User: The target is ribosomal protein S18-alanine N-acetyltransferase from Gammaproteobacteria.

Target sequence: MSQPNDGVEPQLRAARAADLPILQVLEALFPGDRLSPRQLRHHLGNPHAVMRVIETDYTLAGYSLLLTRSGSHAGRLYSIAVAPAFRGQGLGKRLLDDVAAQARARGCRELRLEVREDNETAIRLYRNYGFSLLERRPSYYQDGTDALRFRLDIASG

Starting minibinder: SDEGLTPEERQARLRERLRRMAEEYLRLYREMLEELEREAEERGDSPDTAWIREAMERLRRRIAYMERFLRKLARGEGDENINEESAFKN

Modelled complex:
Amino acid sequence: MSQPNDGVEPQLRAARAADLPILQVLEALFPGDRLSPRQLRHHLGNPHAVMRVIETDYTLAGYSLLLTRSGSHAGRLYSIAVAPAFRGQGLGKRLLDDVAAQARARGCRELRLEVREDNETAIRLYRNYGFSLLERRPSYYQDGTDALRFRLDIASG
Amino acid sequence: SDEGLTPEERQARLRERLRRMAEEYLRLYREMLEELEREAEERGDSPDTAWIREAMERLRRRIAYMERFLRKLARGEGDENINEESAFKN
């Protein structure tokens, strides 16, 4: 097998059925597993869902799930994950760029999301990207953890 | 959590977190690969099982990547490129 090339540009694409086992593992690694295998399969076939993967070094390194809805100009970033990598290659930012582009193409004017208040890495990513805090939702998650709700204006790109 | 830590202390904590995550990833990926191998053997080689073999190939590539990742971490290689965005989920 050839060695991965660390300089290979990350590639964005639509998720496929063959990605589901690796996505299932990625979900299981992080605390607060939000998507079951059944949910992943459901969203892969859901016309209101946009599931994208990012590949680097010829391997799947992360994914995003954007939910949209008829009659709404707000896209919802429902899930995003990045697997361990040799370098901090900015994969979170690249996934967010892709999510924003996918949402714009579908007529969205803003992105919204919820994040656990103790998820420091994700919160930093969102603030650095330009998301603004809207509110704190008490006891939003089943374990009683609060959520922070964020919003990003994408209409003025 | 990171308040009061020197940059060196923050980097050491991050490296250790990533090492633990990578080890758990390897365990889970290997378990999933074994499950898919069993399913492929039970169902045999046919066009309607092609997705299983494709998924197995993807898992093998990721396992190899994570094995290299752990070896580099153990030798202290690549530490300067690790940051908080090297692994996360929301």
């Amino acid at each position: 097998m050839s060695q991965p090339n660390d300089g290979v540009e990350p590639q964005l694409r639509a998720a496929r059925a063959a990605d589901l086992p690796i996505l299932q593992v990625l979900e299981a690694l992080f605390p607060g597993d939000r998507l079951s295998p059944r949910q992943l399969r459901h969203h892969l076939g859901n016309p209101h869902a946009v599931m994208r993967v990012i590949e680097t070094d010829y391997t799947l390194a992360g994914y995003s799930l954007l939910l949209t809805r008829s009659g709404s100009h707000a896209g919802r970033l429902y899930s995003i994950a990045v697997a361990p990598a040799f370098r901090g290659q900015g994969l979170g930012k690249r996934l967010l760029d892709d999510v924003a582009a996918q949402a714009r193409a579908r007529g969205c004017r803003e992105l919204r999301l919820e994040v656990r208040e103790d998820n420091e890495t994700a919160i930093r990513l969102y603030r650095n990207y330009g998301f603004s805090l809207l509110e704190r939702r008490p006891s939003y998650y089943q374990d009683g953890t609060d959520a922070l709700r964020f919003r990003l204006d994408i209409a003025s790109g | 959590s990171d308040e009061g830590l020197t940059p060196e202390e923050r980097q050491a904590r991050l490296r250790e977190r990533l090492r633990r995550m990578a080890e758990e990833y390897l365990r889970l990926y290997r378990e999933m690969l074994e499950e898919l191998e069993r399913e492929a053997e039970e169902r045999g080689d046919s066009p309607d099982t092609a997705w299983i073999r494709e998924a197995m190939e993807r898992l093998r590539r990721r396992i190899a990547y994570m094995e290299r990742f752990l070896r580099k971490l153990a030798r202290g290689e690549g530490d300067e490129n690790i940051n908080e965005e090297s692994a996360f989920k929301n």

Every structure here, and every gain, loss or tie in binding, is computed rather than measured.

Would you expect Y25->M/R58->N to help this binder engage the target?

Advisor: Yes, it is predicted to help, and this becomes the working design. In the binder's first helix, M25 covers the same nonpolar target residues as the tyrosine: V25, L26, L29, A83 and P84. In its second helix, N58 gives up salt bridges to target D19 and E55 but removes a positive charge near target R13 and R16. Less repulsion may explain the gain, though neither substitution is tested alone here.

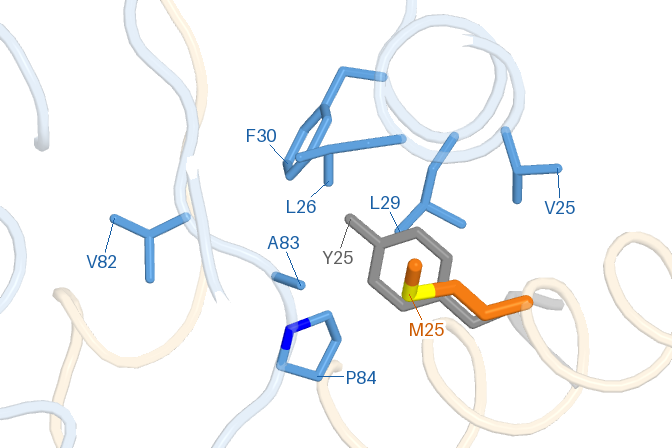
Binder Y25->M beside target V25, L29 and P84, with the old side chain gray, the new one orange and target residues blue. Only one of the repeated predictions is pictured each time, with dashes for its possible hydrogen bonds; only those that persist from model to model count as bonds in the text.

User: Is Y29->H/R62->W an upgrade over the working design?

Advisor: No, it's a large predicted downgrade. Binder H29 keeps target V25 but loses I22. The bulky W62 adds packing against target I22, T59 and A83, while the first helix loses contacts with target L26, L29 and F30. Fitting the tryptophan may disturb that neighboring helix.

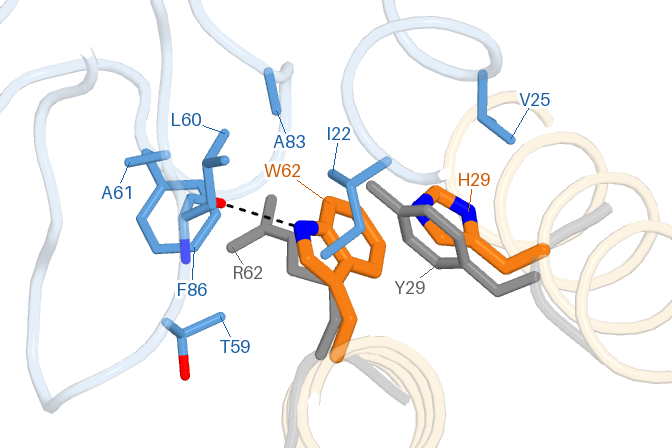
Binder Y29->H/R62->W near target I22, V25, T59 and A83.

User: Would you keep N58->Y/A87->L or drop it?

Advisor: Either way; predicted binding hardly shifts, so the working design stays. Binder Y58 hydrogen-bonds to target R13 and E55, and L87, in the binder's tail loop, reaches beyond target P84 to F30 and A83. Losses elsewhere, including a backbone hydrogen bond to target G88, may offset these additions.

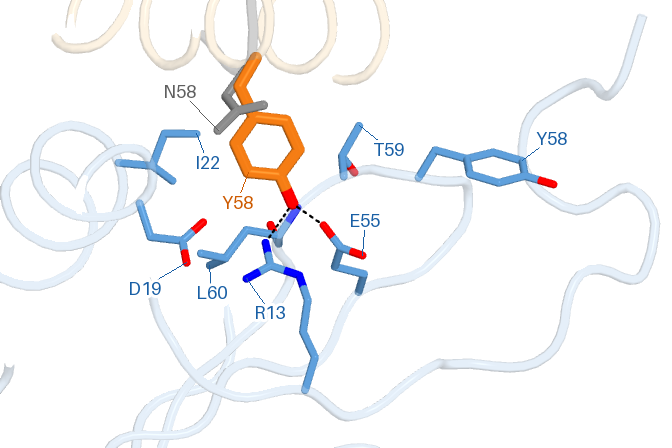
Binder N58->Y among target R13, I22, E55 and L60.

User: True or false: E85->R binds less tightly than the working design.

Advisor: True, it is predicted to bind less tightly. The tail's glutamate only grazes the target. Arginine rests against target T121 but brings its positive charge near target R124, a plausible source of repulsion.

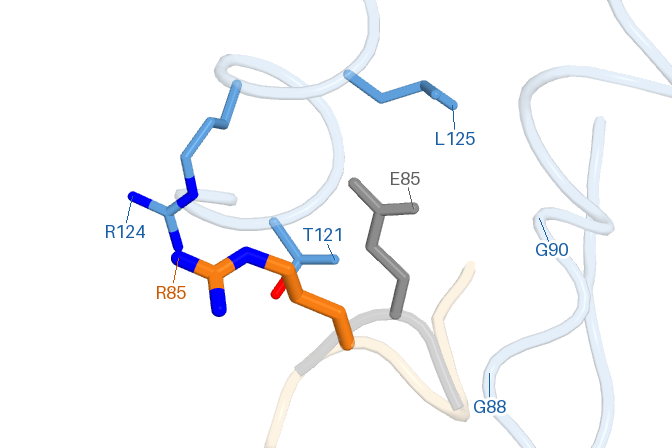
Binder E85->R near target T121, R124 and L125.

User: Would you expect R61->Y/M66->F to help engagement?

Advisor: No, it is expected to hinder it badly. In the second helix, Y61 loses the arginine's hydrogen bond to the backbone of target Y58, while F66 makes fuller contact with target P84 than methionine does. These modest changes don't explain so large a drop.

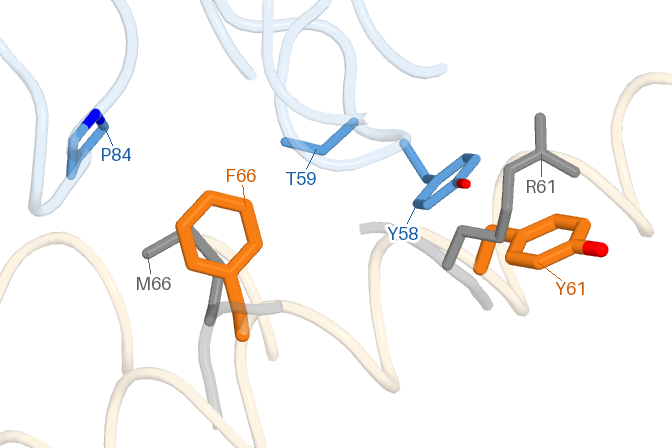
Binder R61->Y/M66->F beside target Y58, T59 and P84.

User: Is N81->E/N90->G an upgrade for binding?

Advisor: Yes, it's a predicted upgrade, and both tail substitutions carry forward. Binder E81 lies against target R87, replacing backbone hydrogen bonds to target R87 and G88. The terminal G90 sheds contacts with target E114, V115 and Y126 but keeps its backbone bond to I80. An acid near arginine may help, as may a smaller terminal residue; their effects can't be separated.

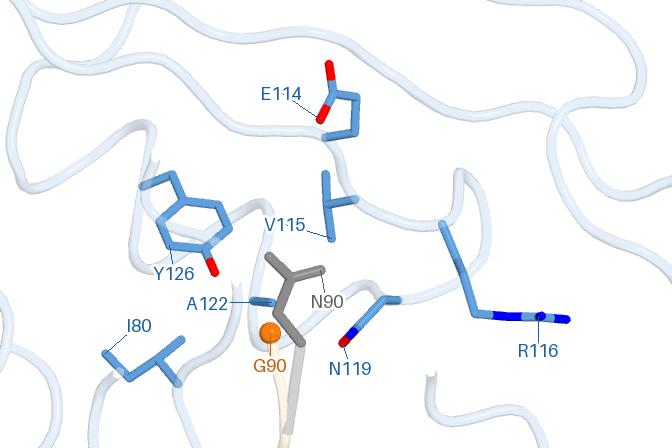
Binder N90->G near target I80, E114, V115 and Y126.

User: Would you keep or drop A55->H/M66->F?

Advisor: Drop it; predicted binding suffers greatly, and the binder can't be placed reliably. In the working design, the second helix's small A55 sits against target A18 and P21, where histidine may not fit. However, M66->F, facing target P84, also appears in an earlier poor design and could share the blame.

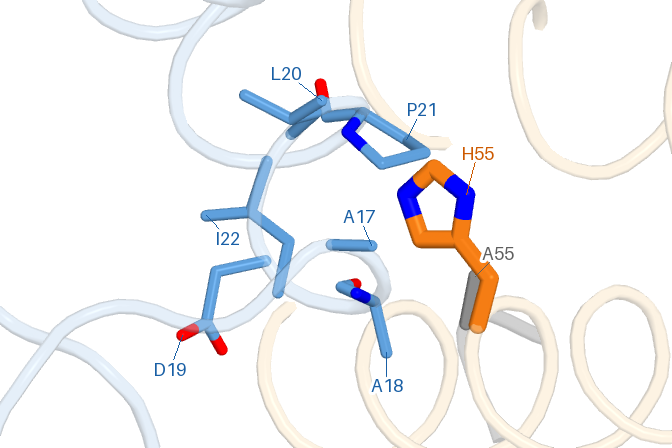
Binder A55->H, overlaid on the earlier design's pose, near target A18 and P21.

User: True or false: M21->P weakens binding relative to the working design.

Advisor: True, modelled binding is far weaker. Binder M21 nestles against target L29 and F30, whereas proline only brushes L29. Proline also lacks the backbone NH that a helix needs for hydrogen bonding, so it probably distorts the first helix too.

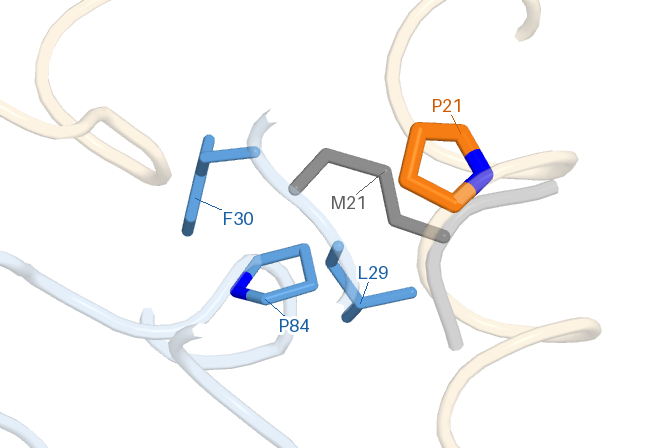
Binder M21->P beside target L29, F30 and P84.

User: Should M25->F/E81->D help the binder engage?

Advisor: No, the prediction is much worse, with no trustworthy pose to inspect. Binder M25 normally meets target L29, A83 and P84, and E81 meets target R87. A rigid ring or a shorter acid might fit poorly, but the starting design accommodates tyrosine at 25, so bulk alone is a doubtful explanation.

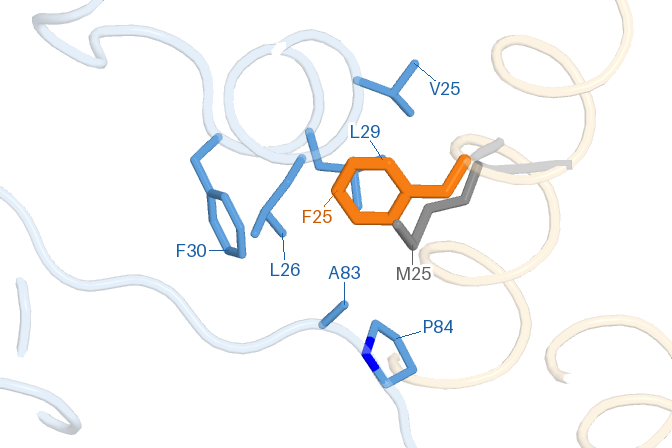
Binder M25->F, overlaid on the earlier design's pose, near target L29, A83 and P84.

User: Is Y65->I/E85->D an upgrade over the working design?

Advisor: No, it's a steep computed downgrade, and the binding arrangement becomes uncertain. Y65, in the binder's second helix, normally lies against target D57, T59 and A85 and hydrogen-bonds to the backbone of target F86. Isoleucine has neither its ring nor its hydroxyl. That is the likelier cause, since binder E85 makes little contact, but it isn't isolated.

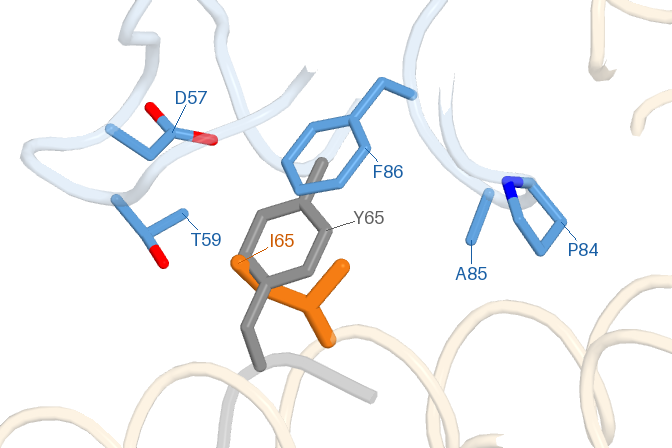
Binder Y65->I among target D57, T59, A85 and F86.

User: Would you keep E84->V/F88->Y?

Advisor: Drop it; predicted binding falls sharply. In the tail, V84 forfeits the salt bridge to target R124. Binder F88 fits among target I80, V82, G92, T121 and L125 and pairs with the backbone of V82, but tyrosine retains only T121. Its hydroxyl may not suit this largely nonpolar pocket, though either substitution could matter.

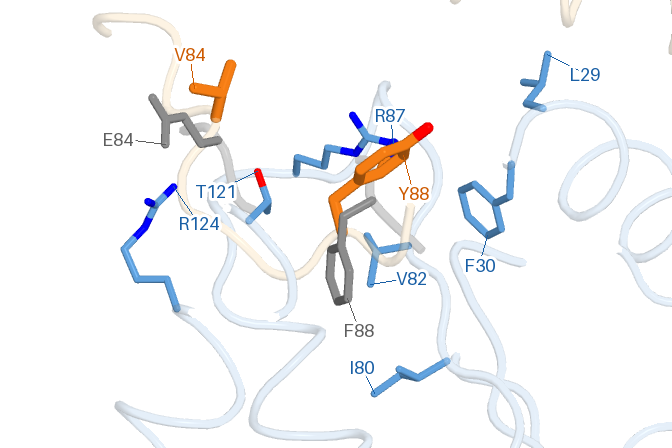
Binder E84->V/F88->Y near target I80, V82, T121 and R124.

User: True or false: Y29->L binds less tightly than the working design.

Advisor: False; it is predicted to bind more tightly and becomes the working design. The leucine keeps target V25 and lets go of I22, while binder M32 regains contact with target V25. A compact, helix-friendly hydrophobic residue may seat the first helix better. The earlier histidine also loses target I22, so that loss alone probably doesn't explain its result.

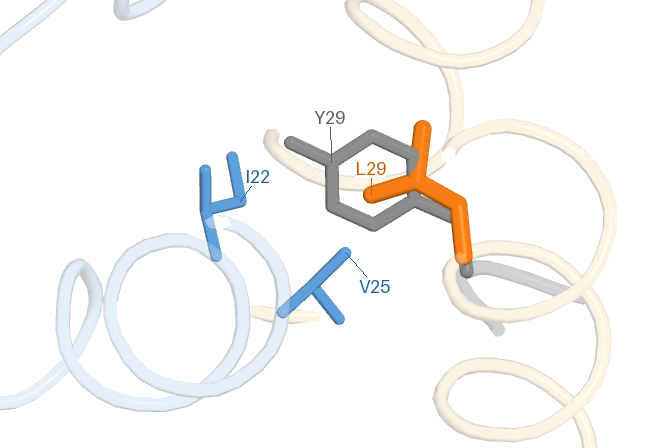
Binder Y29->L beside target I22 and V25.

User: Would you expect M25->Y to help engagement?

Advisor: No, predicted engagement seems unaffected, so M25 stays. Restoring tyrosine adds contacts with target L26 and P84 without clear benefit. This hints that R58->N drives the first design's gain, although the surrounding sequence now differs.

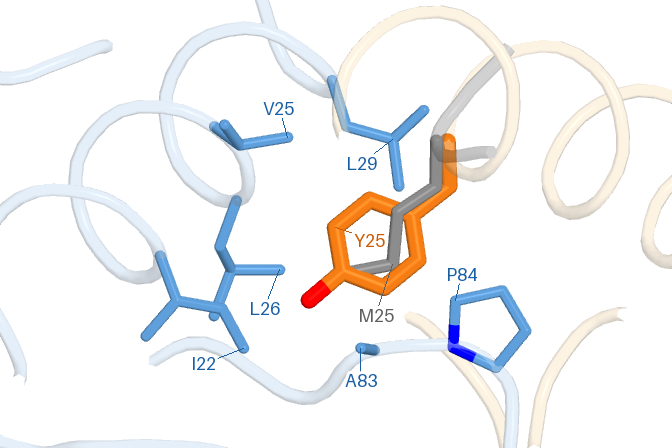
Binder M25->Y among target V25, L26, L29 and P84.

User: Is R61->Q an upgrade?

Advisor: No, it's a sideways move in the predictions and isn't carried forward. Glutamine only skims target Y58 and T59, losing the arginine's hydrogen bond to the Y58 backbone. That bond appears dispensable, adding to the suspicion around M66->F in the R61->Y/M66->F design.

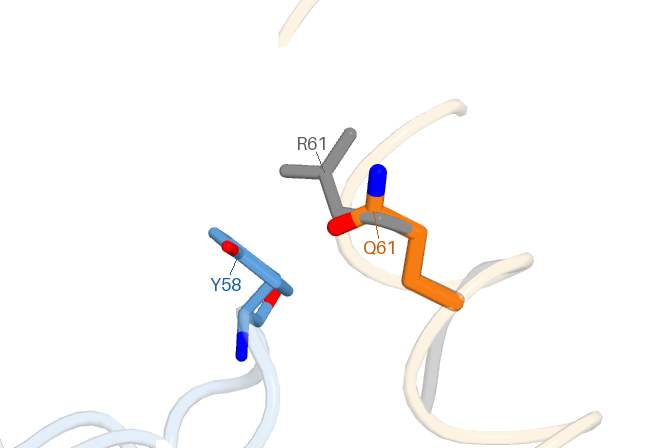
Binder R61->Q beside target Y58.

User: Would you keep E24->G or drop it?

Advisor: Either way; computed binding is about level, and the working design retains E24. This first-helix glutamate leans on target L29, which glycine scarcely reaches, so the contact seems to contribute little.

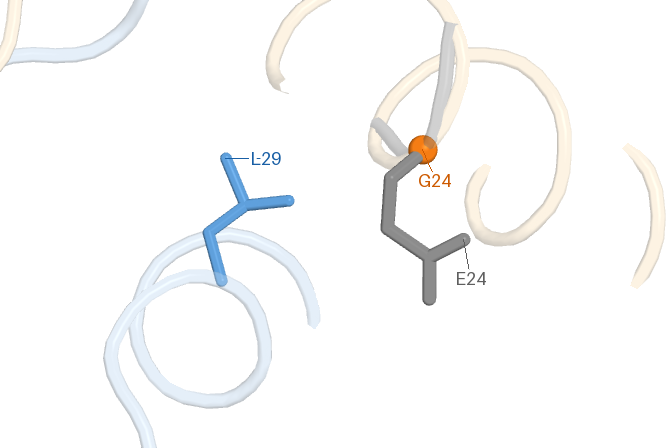
Binder E24->G beside target L29.

User: True or false: F69->Y/F88->K binds less tightly than the working design.

Advisor: True, predicted binding is far weaker, and the binder shifts position. In the second helix, Y69 keeps target A85 but loses P84 and F86. Binder K88 loses the phenylalanine's pocket packing and its backbone bond to target V82. Burying a charge there is probably costly, though the second substitution again clouds the cause.

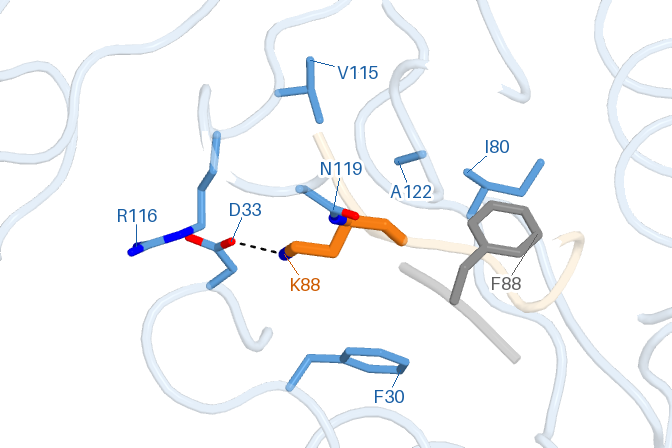
Binder F88->K, with the old binder overlaid on the new pose, near target F30, D33, I80 and N119.

User: Which design is best overall?

Advisor: The one carrying Y25->M/Y29->L/R58->N/N81->E/N90->G. It is predicted to bind far better than the start, with a confidently modelled interface.

Final sequence: SDEGLTPEERQARLRERLRRMAEEMLRLLREMLEELEREAEERGDSPDTAWIREAMENLRRRIAYMERFLRKLARGEGDEEINEESAFKG

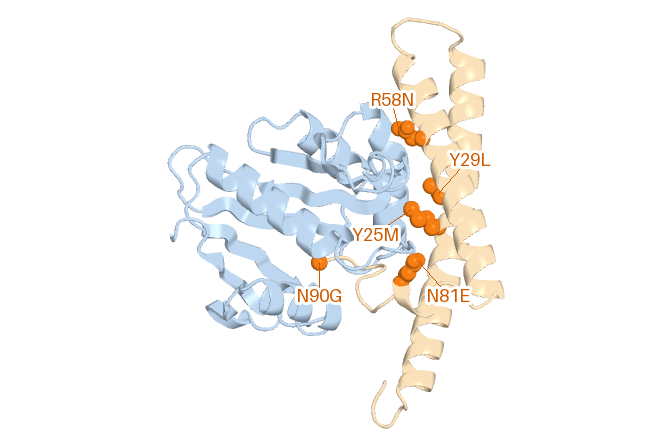
The final complex, with the target pale blue, the binder pale orange and side chains that differ from the start as orange spheres.

User: What does this target want from a binder?

Advisor: The predictions favor a hydrophobic first-helix face against target V25, L29 and F30, with methionine at binder position 21, methionine or tyrosine at 25 and leucine at 29. Y29->L is the only gain shown by a lone substitution.

On the binder's second helix, they favor a small A55, a neutral residue at 58, and R62, Y65, M66 and F69 around the target's P84 to F86 loop. In the tail, they favor F88 in the nonpolar pocket, E81 beside target R87 and a terminal glycine bonded to the backbone of target I80. Most of this evidence comes from paired substitutions, and binder K89's salt bridge to target E27 goes untested.

Binder positions 24 and 61 tolerate glycine and glutamine, respectively. The predictions argue against proline at 21 and arginine at 85 and, less certainly, against bulky rings at 55, 62 and 66 or added polarity at 88. Extra contacts alone don't reliably improve predicted binding.